# Mutations in a nanobody designed against the head-to-tail stopper

This site on the head-to-tail stopper poses a mixed chemical problem. A proline-rich loop and an exposed tryptophan lie beside several glutamates, so a binder must cover nonpolar surface while accommodating backbone carbonyls and negative charge. The binder is a 112-residue nanobody. All structures and binding changes described here are computed predictions rather than laboratory measurements.

Target: MERIDEDTVTFVKIGKGGRSDRGIPQAVEESSEDVEWCSFQPLGVHYHVTDVSLPDATDRCLAPPVPAAIECKAGDKLTFHGVSHLVLGVRDHWDKGKLQHLTVITKRWEQ

Starting nanobody: EVQLVESGGGLVQAGGSLRLSCVASGITLGDGYMAWYRQPPGNERDWVATIYGDRAKYADSVKGRFTVSRDNAKNTLYLQMNSLEPEDTATYYCWDADDLIWGQGTLVTVSS

This is the structural model for those sequences.
């Protein structure tokens, strides 16, 4: 398996176990892990045309097939260079019967 | 059958050292992505170290104390743990990304 790049990206699992003072369900950070050798890239203008299901997407993260990336799902958070990103979706890439990497599609975490 | 088996855990006093081994059977380890994780009692599994080809990266909590290495002739991944602290107490697992498998774990207990 080839190394993707030199970015360190924090993968944060988000659960719904928290409650506000009014009892409304709230996102809760359950765990996090720094994943080495990622490539965190802005999506180019040409890319957004072909991904109509994710119109708000701004970035993608190519990650090695480590447990944190394999378990990553929509609603989780990535943190890179102090900036939070909402995970919109995850796609796996297989070549020659082996999982080569995961592509995590994100947008800036709105706050 | 394909499996990873960790060994080398045990009880050690703070400041001591251990070397963990992760031996593969049913597969041949290559230069792919392999990692060590640990699960402290009652807590989630934490990343410890990753090796990828001949390069390694480490969690901040173990940098300078732990060294991951690989010996493909022995089909084995190693974790050399020096200057152990009670906070290093955990079950240690190896992960092989090429085959998407975990080992069964080896317990390390560090006493003060």
């Amino acid at each position: 398996m080839e190394r993707i790049d030199e970015d360190t990206v924090t993968f944060v699992k988000i659960g719904k176990g928290g409650r506000s003072d009014r009892g409304i369900p709230q996102a809760v950070e359950e765990s996090s892990e720094d994943v080495e050798w990622c490539s965190f890239q802005p999506l180019g203008v040409h890319y957004h045309v072909t991904d109509v299901s994710l119109p708000d997407a701004t970035d993608r993260c190519l990650a090695p097939p480590v447990p944190a990336a394999i378990e990553c799902k929509a609603g989780d958070k990535l943190t890179f260079h102090g900036v939070s990103h909402l995970v919109l979706g995850v796609r796996d890439h297989w070549d020659k019967g082996k999982l080569q990497h995961l592509t995590v599609i994100t947008k800036r975490w709105e706050q | 059958e394909v499996q990873l088996v960790e060994s080398g855990g045990g009880l050690v006093q703070a400041g001591g050292s251990l070397r963990l081994s992760c031996v593969a059977s049913g597969i041949t380890l290559g230069d792919g992505y392999m990692a060590w994780y640990r699960q402290p009692p009652g807590n989630e599994r934490d990343w410890v170290a990753t090796i990828y080809g001949d390069r390694a990266k480490y969690a901040d909590s173990v940098k300078g104390r732990f060294t991951v290495s690989r010996d493909n002739a022995k089909n084995t991944l190693y974790l050399q743990m020096n200057s152990l602290e009670p906070e290093d107490t955990a079950t240690y697992y190896c992960w092989d990304a090429d085959d998407l498998i975990w080992g069964q774990g080896t317990l390390v207990t560090v006493s003060s």

Numbering is sequential along each chain, not by an antibody scheme. Mutations are always in the binder, and each step is compared with the reference, the best design up to that point.

## The proline loop and the acidic patch

Step 1 is A97L, in CDR3, where the alanine rests against target P65. One would expect this variant to bind more weakly than the reference, and it is dropped. No reliable pose emerges, possibly because leucine is too large for a position so close to the loop.

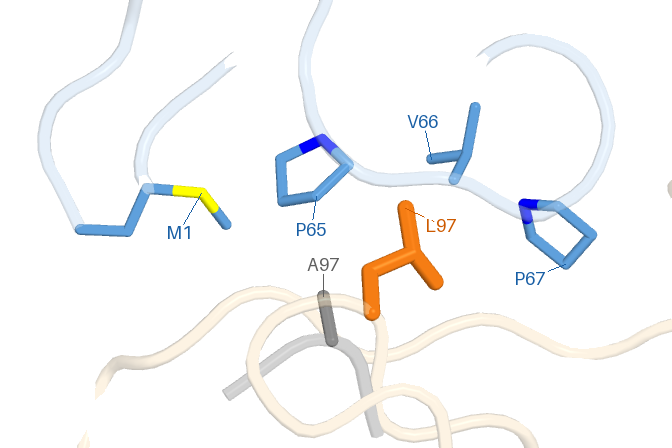
A97L overlaid on the earlier design's pose near target P65, V66 and P67, with the old side chain gray, the new one orange and target residues blue. These views use one predicted model apiece and draw its polar contacts as dashes; the text follows the consensus of the predictions, so the two can differ.

Step 2, A56G, changes a CDR2 alanine that has no consistent target contact. It is predicted to make the nanobody a stronger binder, and it becomes the reference. G56 only grazes target W37, but binder K57 gains a salt bridge to target E6, and binder Y33 exchanges contact with target V66 for P65. Glycine's backbone freedom may let CDR2 settle into a better position.

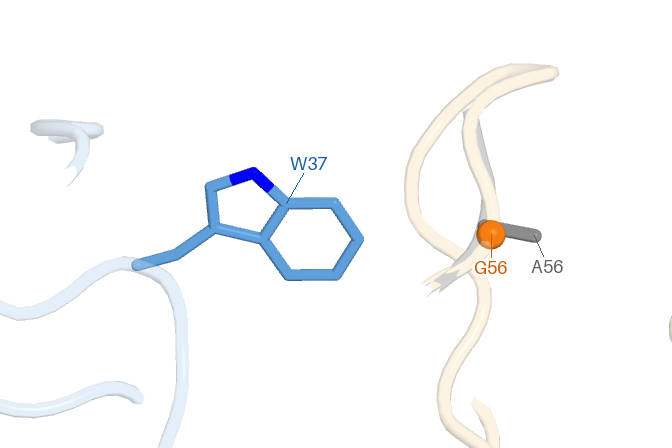
A56G beside target W37.

Step 3 is I51V+K57L, both in CDR2. I51 lightly touches target W37, while K57 pairs with target E6 and lies against E36 and W37. The pair greatly weakens the modelled association and is discarded. The variant has no dependable pose. Loss of the positive charge is a plausible cause, although this step cannot separate the mutations.

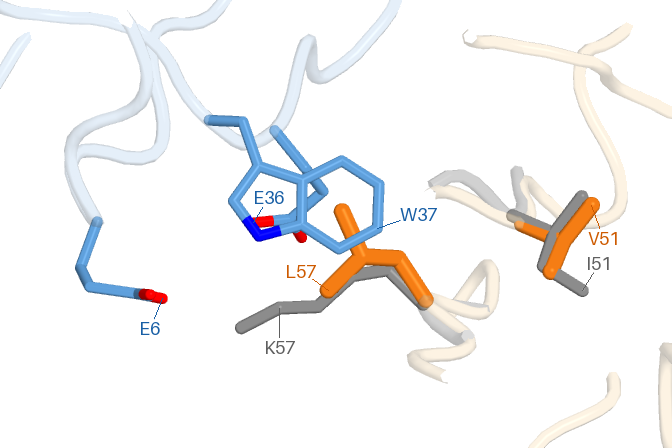
I51V+K57L overlaid on the earlier pose, with target E6, E36 and W37.

Step 4, K57S, replaces the same lysine alone. Predicted binding is judged far worse, and the reference stands. The complex cannot be placed with confidence. Serine is polar, but it probably lacks both the charge to pair with target E6 and the length to lie along W37.

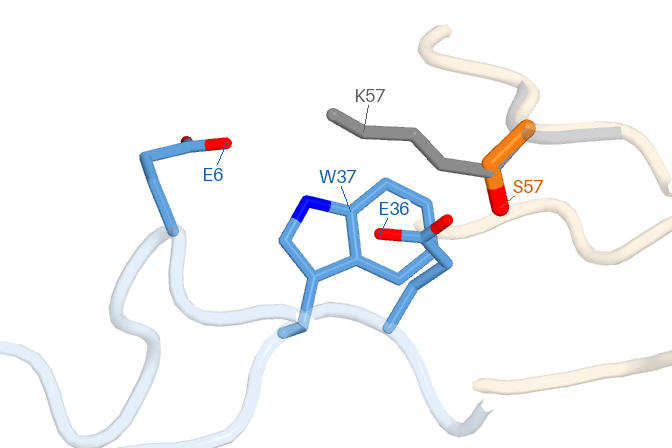
K57S overlaid on the earlier pose, with target E6, E36 and W37.

## CDR1 and CDR3 against the prolines

Step 5 is Y33Q+L100N. Y33, in CDR1, contacts target W37, P64 and P65, and L100, in CDR3, contacts target W94 and L99. Predicted binding deteriorates sharply, and neither mutation is kept. No convincing pose is found. Both changes put polar amides against largely nonpolar surface, so either could be responsible.

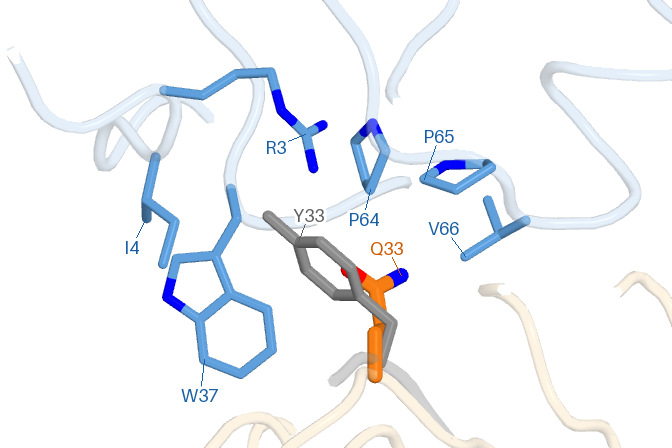
Y33Q overlaid on the earlier pose, with target W37, P64, P65 and V66.

Step 6, W95V, replaces a CDR3 tryptophan that hydrogen-bonds to the backbone of target P65 and covers P67 and I70. Computed affinity worsens greatly, so W95 stays. The pose becomes uncertain. Valine keeps the hydrophobicity, which suggests that the indole's broad face, its NH donor or both are what matter.

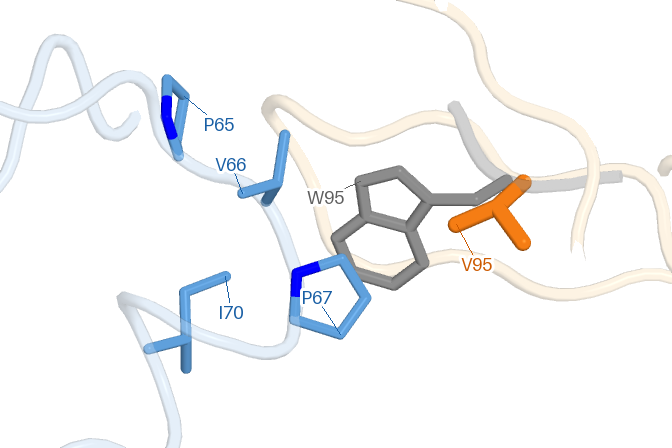
W95V overlaid on the earlier pose, with target P65, P67 and I70.

Step 7 is Y33F+A97S, changing the tyrosine over target W37, P64 and P65 and the alanine against P65. One would expect this variant to bind much more tightly, and it is the new reference. F33 retains the tyrosine's contacts, S97 adds a hydrogen bond to the target P65 backbone, and binder K57 gains a salt bridge to target E36. A small donor beside the loop and a hydroxyl-free ring on nonpolar surface are both plausible benefits, but their contributions are not separated.

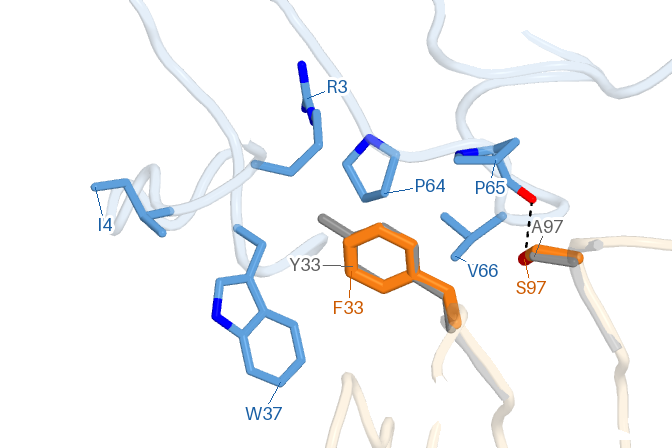
Y33F+A97S beside target W37, P64, P65 and V66.

## Salt bridges and the surroundings of target W37

Step 8 is R55Q+S97N. R55, in CDR2, forms a salt bridge with target E6, and S97 hydrogen-bonds to the target P65 backbone. The pair leaves a far weaker binder in the prediction and is set aside. No trustworthy pose remains. Glutamine gives up the charge, and asparagine may be too bulky to donate as serine does, so there are two candidate causes.

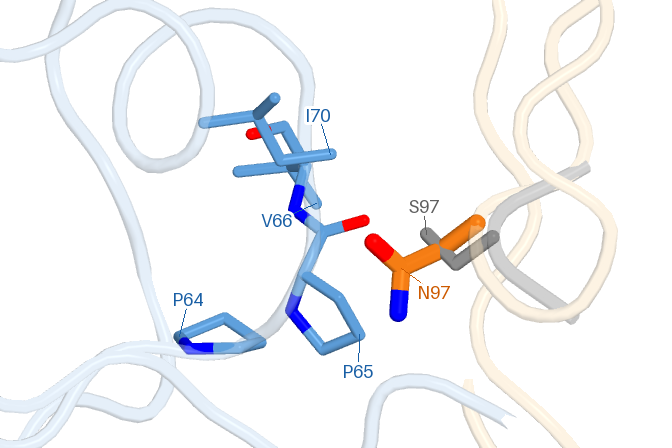
S97N overlaid on the earlier pose, with target P64, P65, V66 and I70.

Step 9 is K57L alone. The lysine now pairs with both target E6 and E36 while lying against W37. The mutation greatly weakens the predicted association, and K57 is retained. The model finds no secure placement. Since neither leucine nor serine substitutes, the charged tip probably matters, and this mutation could suffice to explain step 3.

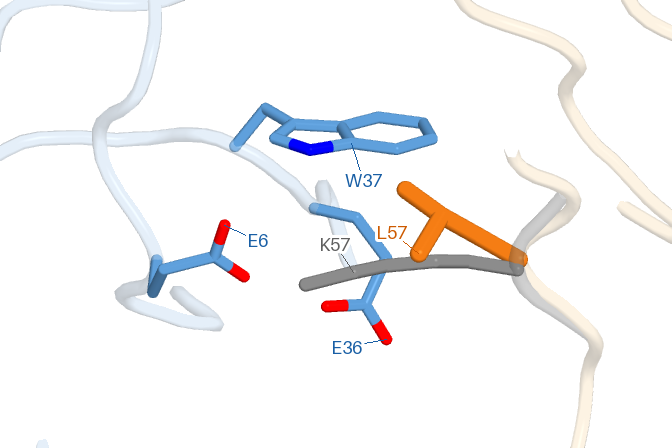
K57L overlaid on the earlier pose, with target E6, E36 and W37.

Step 10 is Y52F+S97A. Y52, in CDR2, rests on target W37, and S97 bonds to the target P65 backbone. Modelled binding is judged far worse, leaving the reference unchanged. The variant lacks a reliable pose. Each mutation removes a hydroxyl, and only the serine's has an evident partner in the reference. However, earlier designs dock with A97, so that lost bond is an incomplete explanation.

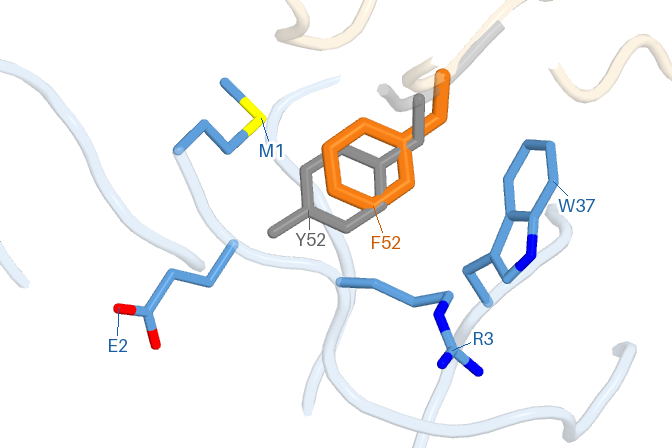
Y52F near target M1, E2, R3 and W37.

Step 11, F33W+S97A, changes the ring on target W37, P64 and P65 together with the same serine. Predicted binding deteriorates, and the pair is not carried forward. Binder W33 keeps the prolines but loses target W37, A97 touches P65 without a hydrogen bond, and binder L100 loses target L99. The larger ring may fit less well, but the missing hydrogen bond could also account for the decline.

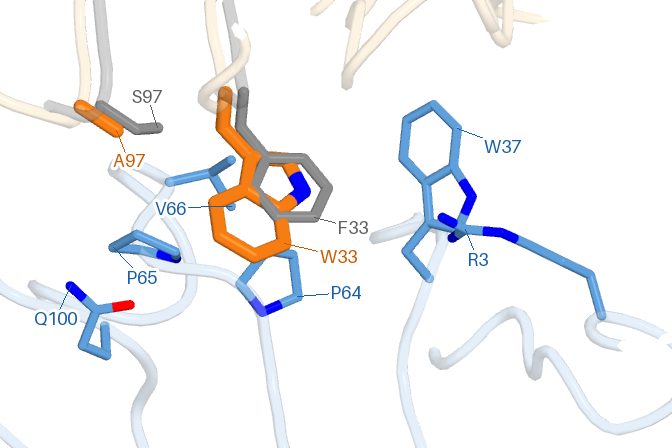
F33W+S97A near target W37, P64, P65 and V66.

## Target W37 and the edge at target K98

Step 12 is Y52M+D98E. Y52 lies on target W37, and D98, in CDR3, forms a salt bridge with target K98. Computed affinity worsens, and the reference is kept. M52 still contacts W37, but binder E98 only brushes target K98, which pairs with binder D99 instead. Binder R55 also approaches the like-charged target R3. The longer acid may be poorly placed, or methionine may support CDR2 less well than a ring.

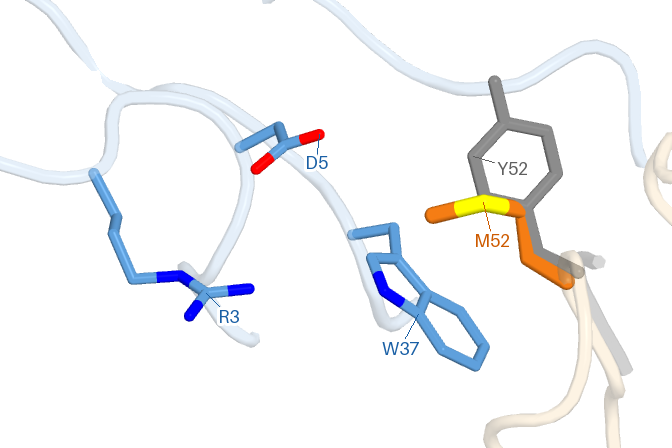
Y52M near target R3, D5 and W37.

Step 13 is Y52R+G56L, replacing the tyrosine on target W37 and the glycine that skims it. One would expect much weaker binding, and the variant is dropped. R52 and binder R55 lie against W37, while L56 hardly touches it. The salt bridges from binder K57 to target E6 and from binder D98 to target K98 both disappear. Leucine may undo the freedom that glycine provides, although the arginine could also displace the loop.

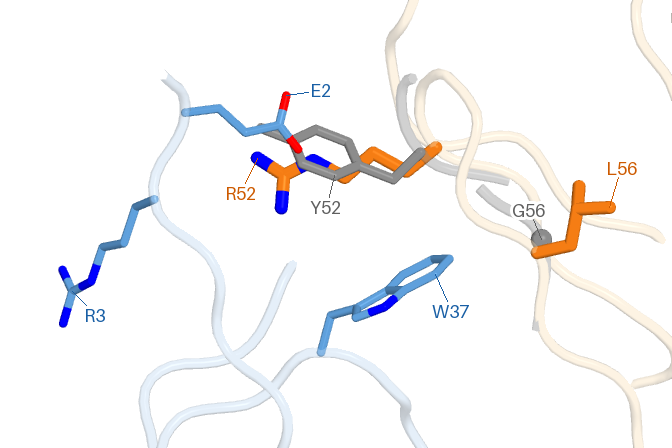
Y52R+G56L near target E2, R3 and W37.

Step 14 is Y52H+D99N. Y52 contacts target W37, whereas binder D99, in CDR3, has no persistent target partner. The pair is predicted to give a stronger binder and becomes the reference. H52 keeps a ring against W37, and N99 remains without steady contact. These contacts do not explain the gain, and it cannot be assigned to either mutation.

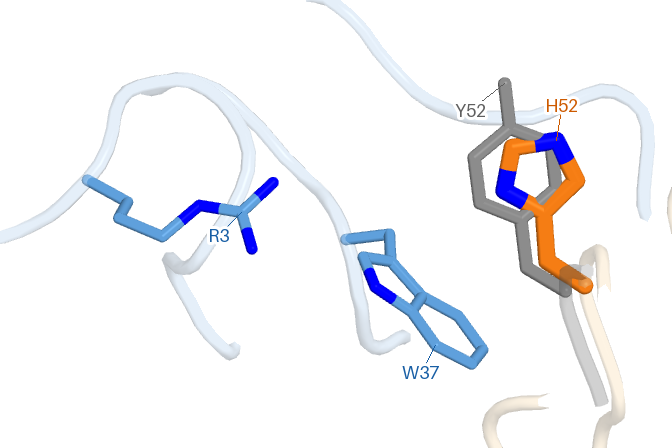
Y52H near target R3 and W37.

## Packing on target W37 and the proline loop

Step 15, T50Q, replaces a CDR2 threonine that sits against target W37. It greatly weakens the modelled association, so T50 stays. No pose is well supported. The longer glutamine probably crowds a space that a compact side chain fills adequately.

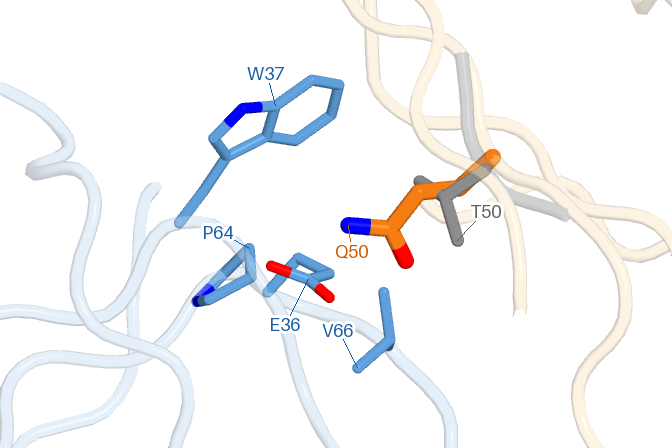
T50Q near target E36, W37, P64 and V66.

Step 16 is W95Q+L100E. W95 bonds to the target P65 backbone and covers P67 and I70, while L100 makes only light contact with target I70, W94 and L99. Predicted binding is judged far worse, and both mutations are discarded. The docking is unreliable. Glutamine can donate a hydrogen bond but lacks the indole's surface, and glutamate brings charge to a nonpolar patch. Step 6 suggests that losing the tryptophan could be enough.

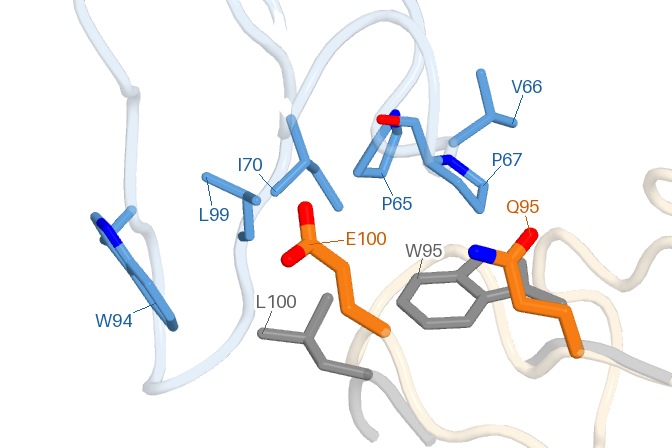
W95Q+L100E overlaid on the earlier pose, with target P65, P67, I70, W94 and L99.

Step 17, S97V, replaces the serine that touches target P65 and bonds to its backbone. Predicted binding deteriorates severely, and the reference holds. No credible pose is obtained. Valine removes the donor and adds branched bulk, consistent with the tight space inferred from leucine in step 1.

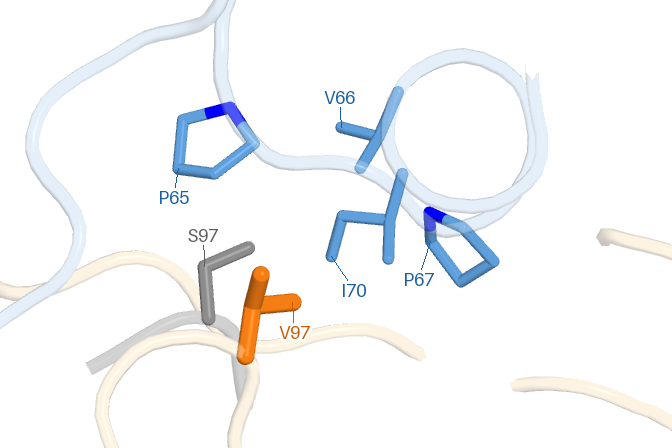
S97V near target P65, V66, P67 and I70.

## The assembled interface

The best design is that of step 14, carrying Y33F+Y52H+A56G+A97S+D99N. It is predicted to bind far better than the starting nanobody, and its interface is modelled with confidence.

Final nanobody: EVQLVESGGGLVQAGGSLRLSCVASGITLGDGFMAWYRQPPGNERDWVATIHGDRGKYADSVKGRFTVSRDNAKNTLYLQMNSLEPEDTATYYCWDSDNLIWGQGTLVTVSS

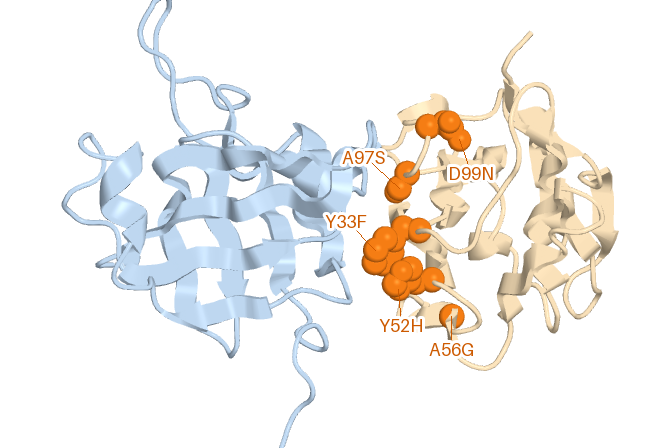
The final complex, with the target pale blue, the binder pale orange and side chains that differ from the start shown as orange spheres.

The predictions favor a binder that meets the target's P64–P67 loop with aromatic surface and well-placed hydrogen-bond donors. Binder W95 covers target P67 and I70, F33 spans target P64, P65 and W37, and both W95 and the small S97 donate to the P65 backbone. Around target W37, the favored arrangement has compact T50, a ring at binder position 52 and glycine at 56, although the histidine at 52 is never assessed alone.

The acidic patch calls for long, positive side chains, above all binder K57 against target E6 and E36. Binder R55 also pairs with target E6, and binder D98 with target K98, but the evidence for each comes from paired mutations. Framework contacts are present but untested: binder Y37 and W47 meet target E33, R45 pairs with target E71, and W102 rests on target P67.

The predictions argue against neutralizing binder K57, replacing W95 with a smaller residue, lengthening T50, or going larger than serine at position 97. More tentatively, they disfavor polar replacements for the ring at binder position 33 or the leucine at 100.